# Mutating a minibinder against a Chloroflexota Holliday junction resolvase

The surface covered by the binder was a patch of strands and loops, where aromatic and aliphatic side chains lay among polar and charged ones. It belonged to a Holliday junction resolvase from Chloroflexota, possibly a single domain of the enzyme, and the binder was a three-helix protein of 68 residues. All complexes were modelled, so both structures and binding outcomes were predictions rather than measurements.

Target sequence: MFTKNSRNRYDKKDSLELGRRAEDAFARLAIQHGFKVTASSGKENIDEHIDYVIERDGKSHKVDVKSIKRKSRGDKELQDEFLWIELHSVRKNNQGWLYDGKADLIAFELKESFRIVERLELIKLVEKLLDFEAKVTSSKEALYKVYSRKDRYDLLTMIKSEDLVGIKYVDWEK

Starting binder sequence: SEREEKRELARKIIELAKELGMSEEGIRFLMKMIRKKMSVEEVPKLLEMYKEEVREYREEEERRRRRR

The predicted pose of the binder on its target:
Amino acid sequence: MFTKNSRNRYDKKDSLELGRRAEDAFARLAIQHGFKVTASSGKENIDEHIDYVIERDGKSHKVDVKSIKRKSRGDKELQDEFLWIELHSVRKNNQGWLYDGKADLIAFELKESFRIVERLELIKLVEKLLDFEAKVTSSKEALYKVYSRKDRYDLLTMIKSEDLVGIKYVDWEK
Amino acid sequence: SEREEKRELARKIIELAKELGMSEEGIRFLMKMIRKKMSVEEVPKLLEMYKEEVREYREEEERRRRRR
């Protein structure tokens, strides 16, 4: 059962630290792969869901980095079998990074690598996999379904990390 | 009718979402979700959330102008 922000308050520091570590690790790997890496401004991060701009060979890419996560908020272990996808939010700064972010690339942190995909291709993949006829209120049932918490209009889904191999992807080993 | 009422509320929601900067792809997804997944009782609640977010957005923009 979700209450307004009670569980989120308890998990906020942990989630921020996971995000920071993933961002730092991604930036190091991008440099190792020959990219010039520029951190986004605070405004670009908050308003556009962009952590970095990476540049190589005259091409630049806006990247949103997604840290490795637990499957559900009560779990102790991080896992890389399942990925949470944020489809929709009402709030300006959290309208959903899939559709309303401005990143060219989404870099998903896995246990041993980052899997990097184009955001627009990810949209197509998610829409192919998602059962729009199924709306669920339990996060345990969210795989390929529209998950919504009671009294919240944030819409999420879950896919498998292996699903990403169905579109163009690049793995960068940690 | 319920369907007409829902459609009118959806149009209002979409106008507010556009003011908050929702992309064309996001708008198409939101319209689909309202039609297929939301009851006529849920849609007014979503509309009220969008009204609140837009009101806060407009107040923040007004404060920025005054500071300049």

The binder's second helix lay across the target's Leu87, His88, Tyr99, Phe132, Val146 and Leu155, while its third covered Val90, Arg91, Lys92 and Tyr153. Each variant was made from, and compared with, the best design so far, called the reference. Mutations always refer to the binder.

## Glu25Arg/Met33Gln/Lys45Met/Leu46Ala

Glu25Arg/Met33Gln/Lys45Met/Leu46Ala ranked lower than the starting design. In the second helix, Glu25 had touched the target's Tyr99, and Met33 its Val146 and Leu155; in the third, Lys45 and Leu46 had rested on its Tyr153. Polar glutamine and small alanine may have covered these hydrophobic surfaces less well, but the variant could not be placed reliably.

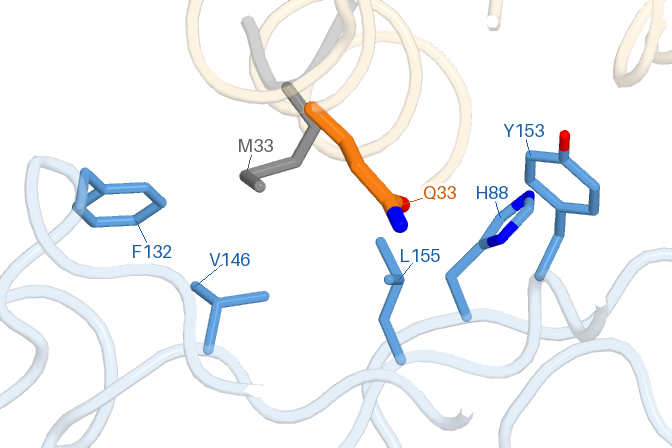
Met33Gln, laid onto the earlier pose near the target's Val146 and Leu155, with the old side chain gray, the new one orange and target residues blue. The close-ups each come from a single predicted structure, whose polar contacts are dashed; the text counts only contacts that most of the models share.

## Met49Trp

Met49Trp weakened the modelled interaction. The flexible methionine of the third helix had lain against the target's Val90 and Tyr153. A rigid indole was perhaps too bulky there, although no dependable binding geometry emerged to show this.

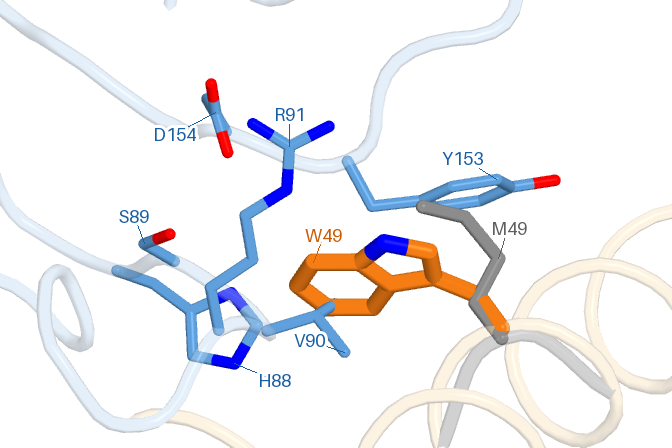
Met49Trp, laid onto the earlier pose near the target's Val90 and Tyr153.

## Lys37Tyr/Lys45Trp/Met49Phe

Lys37Tyr/Lys45Trp/Met49Phe was a poorer predicted binder. Lys37, in the loop after the second helix, had hydrogen-bonded to the backbone of the target's Glu133 and touched Lys135. The other aromatic rings replaced flexible neighbours of the target's Tyr153 and may have crowded it, but the pose was uncertain.

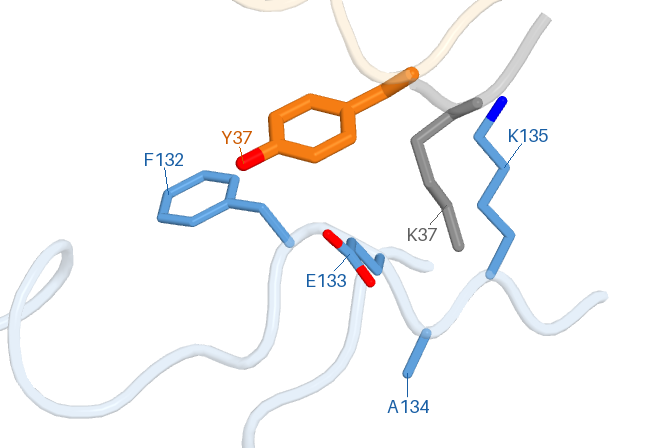
Lys37Tyr beside the target's Glu133 and Lys135.

## Met22His

With Met22His, the modelled interaction became much stronger. Methionine, in the loop before the second helix, had only grazed the target's His88, Gln95 and Asp100. Histidine packed against Gln95 and Asp100 and hydrogen-bonded to both, suggesting that this polar site rewarded a ring able to donate and accept hydrogen bonds. Nearby, the binder's Phe29 gained contact with His88 as its Tyr50 stopped packing there. This variant became the reference.

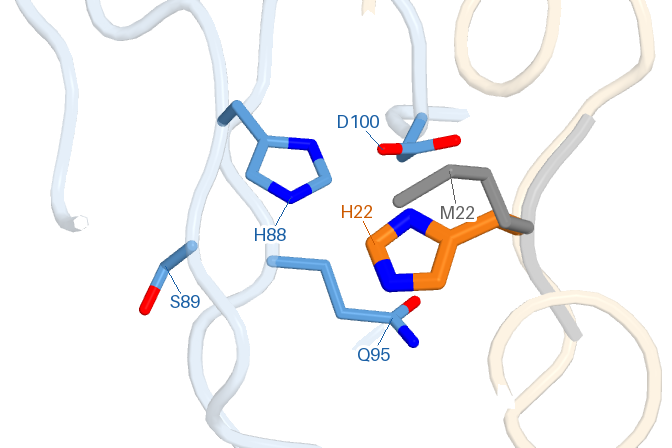
Met22His among the target's His88, Ser89, Gln95 and Asp100.

## Leu20Ile/Phe29Gln/Leu30Thr/Lys37Tyr

Leu20Ile/Phe29Gln/Leu30Thr/Lys37Tyr ranked far lower. Phe29, in the second helix, had nestled among the target's Leu87, His88, Tyr99, Phe132 and Leu155. Leu30 had also touched His88, while first-helix Leu20 met the target's Lys92 and Lys37 its Glu133. Making the hydrophobic centre polar was a plausible cause, though the mutations were not separated and the new placement was unreliable.

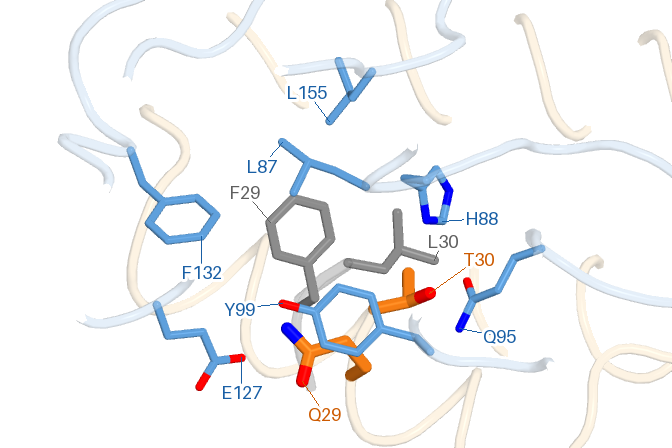
Phe29Gln/Leu30Thr near the target's Leu87, His88, Tyr99, Phe132 and Leu155.

## Gly26Ser

Gly26Ser left the ranking essentially unchanged. Glycine, early in the second helix, had scarcely reached the target's Tyr99 and Asp100, whereas serine hydrogen-bonded to its His88 and Asp100. The new bonds may only have repaid the cost of displacing water, and the reference was kept.

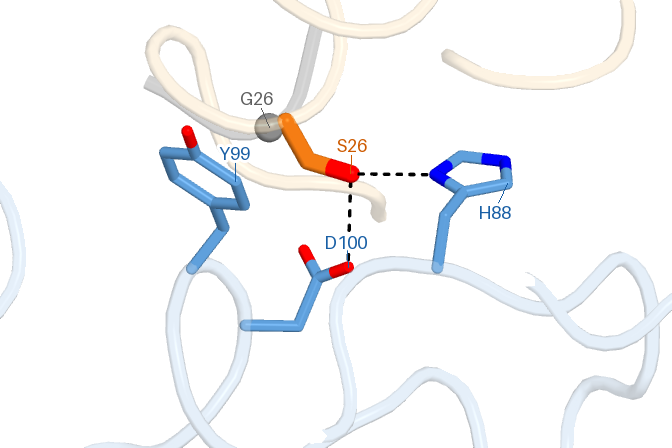
Gly26Ser beside the target's His88, Tyr99 and Asp100.

## Leu20Val/Phe29Asn/Lys32Asn/Lys45Arg

Leu20Val/Phe29Asn/Lys32Asn/Lys45Arg was a much poorer predicted binder. It adopted a different pose, in which Val20 and Asn32 lost their predecessors' contacts with the target's Lys92 and Phe132. Asn29 hydrogen-bonded to the target's His88 and touched Tyr99, but missed Leu87, Phe132 and Leu155. A new salt bridge from Arg45 to the target's Glu118 apparently could not offset the lost packing.

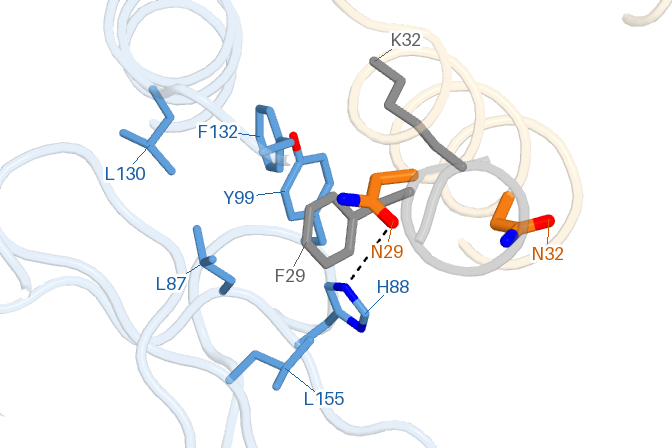
Phe29Asn/Lys32Asn near the target's Leu87, His88, Tyr99 and Phe132.

## Gly21Tyr

The modelled interaction grew weaker with Gly21Tyr. Tyrosine packed against the target's Lys92, whereas glycine had only brushed its Gln95, so contacts did not explain the decline. The loop after the first helix may have needed backbone angles that glycine adopts most easily.

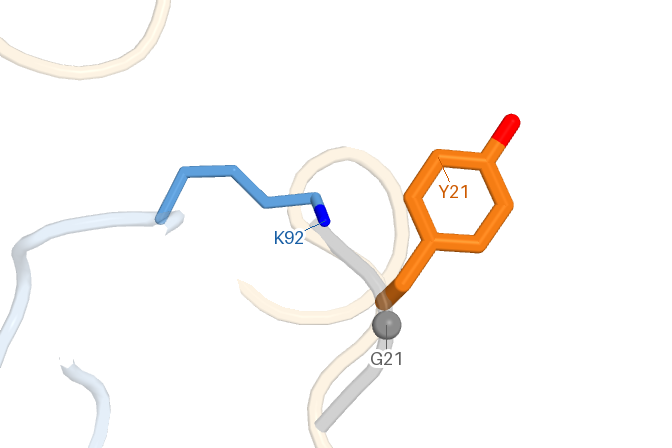
Gly21Tyr beside the target's Lys92.

## Glu25Arg/Gly26Ser/Lys32Arg/Met38Lys

Glu25Arg/Gly26Ser/Lys32Arg/Met38Lys ranked higher and became the reference. The long Arg25 side chain lay against the target's Tyr99 and Ile123, and Ser26 again hydrogen-bonded to its His88 and Asp100. Arg32 stayed on the target's Phe132, while loop residue 38 lost contact with its Tyr153. Since serine alone had been neutral, the gain presumably involved the other mutations, alone or in combination with it.

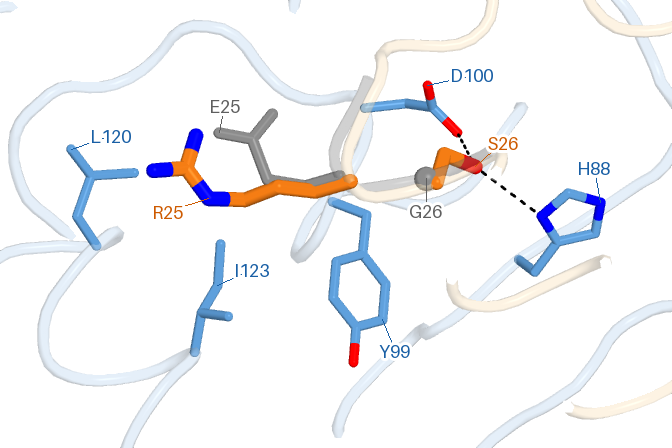
Glu25Arg/Gly26Ser near the target's His88, Tyr99, Asp100 and Ile123.

## Phe29Gln/Lys36Ile/Glu53Arg

Phe29Gln/Lys36Ile/Glu53Arg sharply weakened the modelled interaction, leaving no trustworthy pose. Besides removing the central ring, it took second-helix Lys36 from beside the target's Glu133. Third-helix Glu53 had contacted the target's Val90, Arg91 and Lys92, hydrogen-bonding to the Lys92 backbone, and arginine might have been repelled by those basic residues.

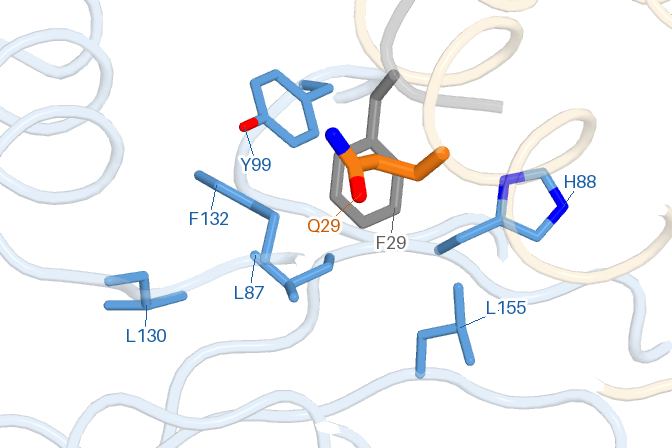
Phe29Gln amid the target's Leu87, His88, Tyr99, Phe132 and Leu155.

## Lys45Gln

Lys45Gln was about as good a predicted binder as the reference, which was retained. Lysine's salt bridge to the target's Asp151 disappeared, while the binder's Glu42 paired with the target's Lys135. The original bridge was either worth little or offset by the new one.

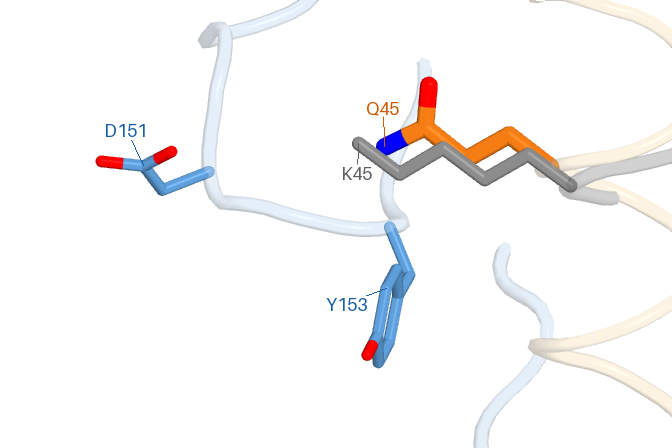
Lys45Gln near the target's Asp151 and Tyr153.

## Met49Ala

The ranking held steady with Met49Ala, which was not adopted. Alanine still touched the target's Val90 and Tyr153, and the binder's Met33 and Glu42 gained contacts with its Lys135. Together with the tryptophan result, this suggested a close approach that tolerated a small side chain better than a bulky one.

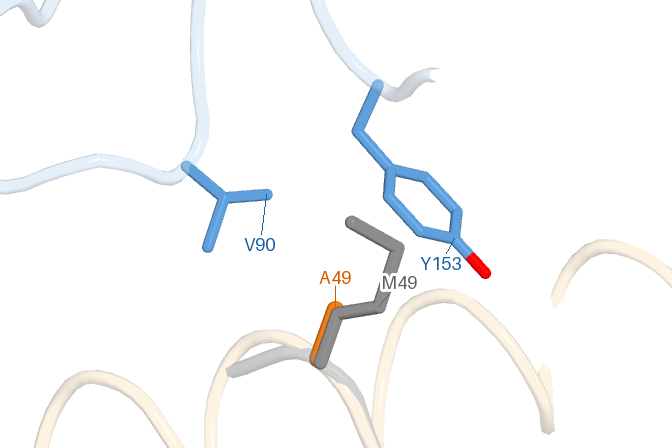
Met49Ala beside the target's Val90 and Tyr153.

## Arg25Glu/Met33Ile/Lys38Arg

Arg25Glu/Met33Ile/Lys38Arg made no appreciable difference to the modelled interaction, and the reference stood. Glu25 kept the target's Tyr99 but lost Ile123, and Ile33 only skimmed its Val146 and Phe132. Arg38 approached the like-charged target Lys135, which also paired with the binder's Glu42. Arginine at position 25 therefore seemed dispensable, at least in this combination.

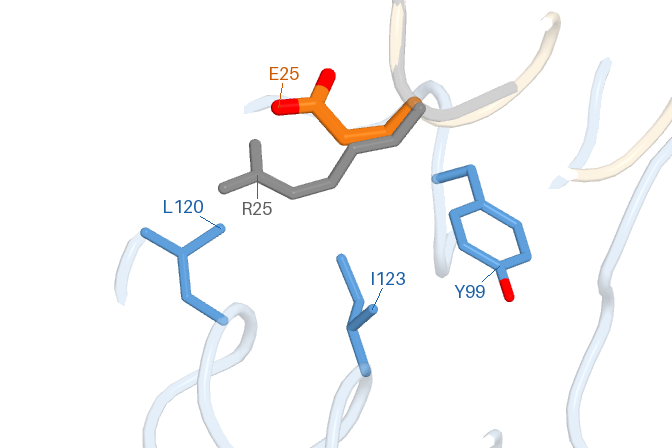
Arg25Glu near the target's Tyr99, Leu120 and Ile123.

## Phe29Tyr/Glu42Asn/Leu46Phe

A far lower ranking followed Phe29Tyr/Glu42Asn/Leu46Phe. Tyr29 kept phenylalanine's partners except the target's Leu155, and the binder's Met33 slipped off Val146. In the third helix, Asn42 made no lasting contact and Phe46 settled against the target's Val90. The tyrosine hydroxyl may have suited the hydrophobic pocket poorly, though it was not tested alone.

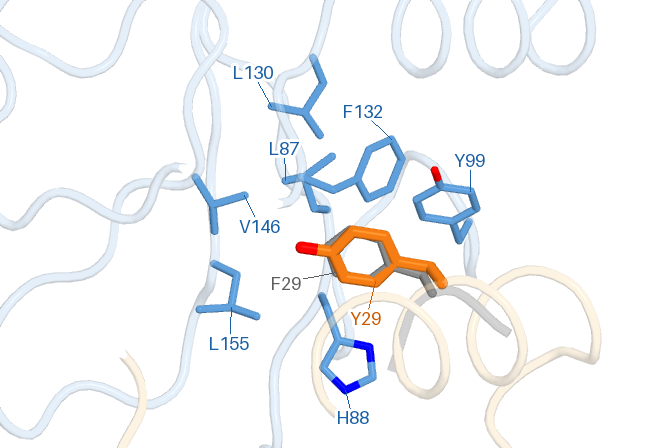
Phe29Tyr amid the target's Leu87, His88, Tyr99, Phe132 and Leu155.

## Phe29Leu/Glu42Arg/Glu53Ala

Phe29Leu/Glu42Arg/Glu53Ala proved a much poorer predicted binder and could not be positioned with confidence. Leucine was hydrophobic but smaller than the ring it replaced. Arg42 put positive charge near the target's Lys135, and Ala53 lacked the carboxylate that had sat beside its Arg91 and Lys92. Any of these could have contributed.

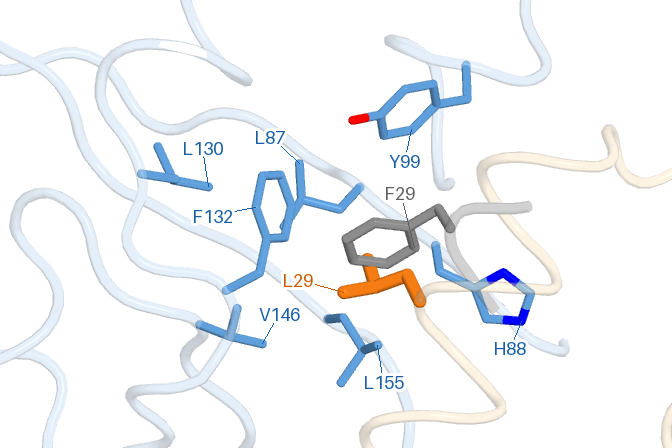
Phe29Leu amid the target's Leu87, His88, Tyr99, Phe132 and Leu155.

## Glu2Met/Arg32Lys/Lys37Ala

Glu2Met/Arg32Lys/Lys37Ala strengthened the modelled interaction and was carried forward. Neither position 2, in the first helix, nor position 37 held a steady target contact before or after, and Lys32 packed on the target's Phe132 as arginine had. The binder's Glu42 paired with the target's Lys135, but it had also done so in neutral variants, leaving the gain unexplained.

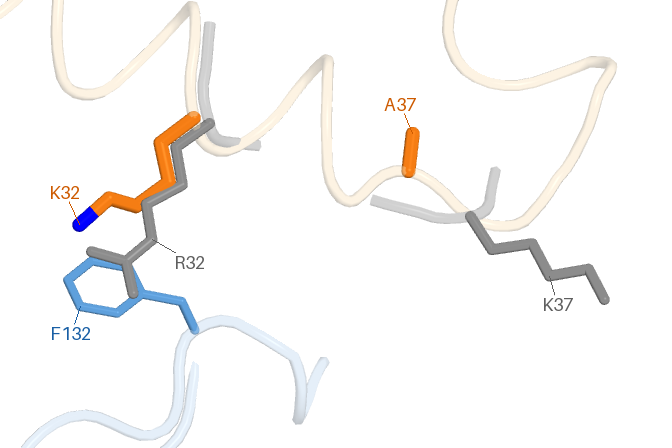
Arg32Lys/Lys37Ala, with the target's Phe132.

## Leu30Ile

Leu30Ile ranked below the reference. Isoleucine still touched the target's His88, but the binder's His22 lost its hydrogen bond to Gln95, and its Met49 parted from Val90. Branching close to the helix backbone may have shifted the surrounding fit.

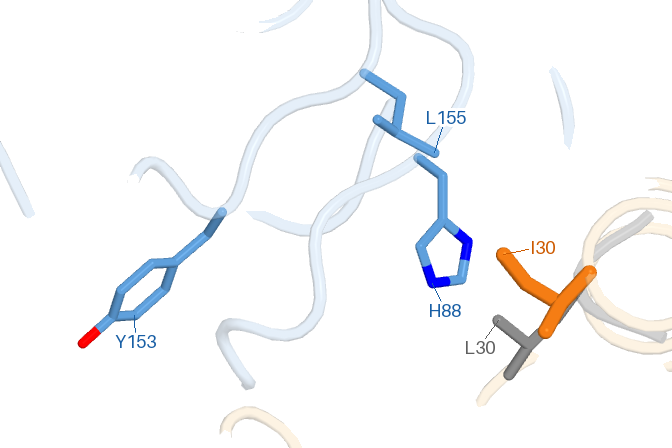
Leu30Ile near the target's His88, Tyr153 and Leu155.

## The final design and the target's preferences

The best design carried Glu2Met/Met22His/Glu25Arg/Gly26Ser/Lys37Ala/Met38Lys. It had a confidently modelled interface and was a far better predicted binder than the starting design.

Final binder sequence: SMREEKRELARKIIELAKELGHSERSIRFLMKMIRKAKSVEEVPKLLEMYKEEVREYREEEERRRRRR

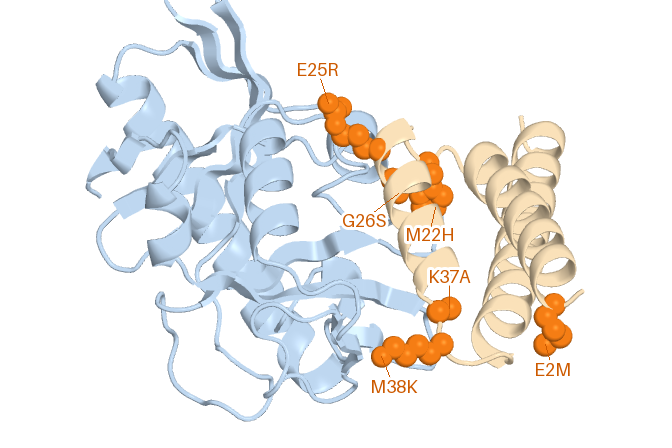
The final complex, with the target pale blue, the binder pale orange and side chains differing from the start as orange spheres.

The predictions favored a hydrophobic centre bordered by matched polar groups. Histidine at binder position 22, hydrogen-bonded to the target's Gln95 and Asp100, gave the clearest gain. Phe29 filled the pocket formed by the target's Leu87, His88, Tyr99, Phe132 and Leu155, and every variant replacing it ranked far lower, although all carried other mutations. Leucine was preferred to isoleucine at position 30, against the target's His88.

At the margins, the best model paired the binder's Lys36 with Glu133, Glu42 with Lys135, and Leu20 and Glu53 with Lys92, though none was tested singly. Position 26 accepted glycine or serine, 45 lysine or glutamine, and 49 methionine or alanine. The predictions argued against bulky rings at positions 21 and 49, and against giving up central hydrophobic packing for additional polar contacts.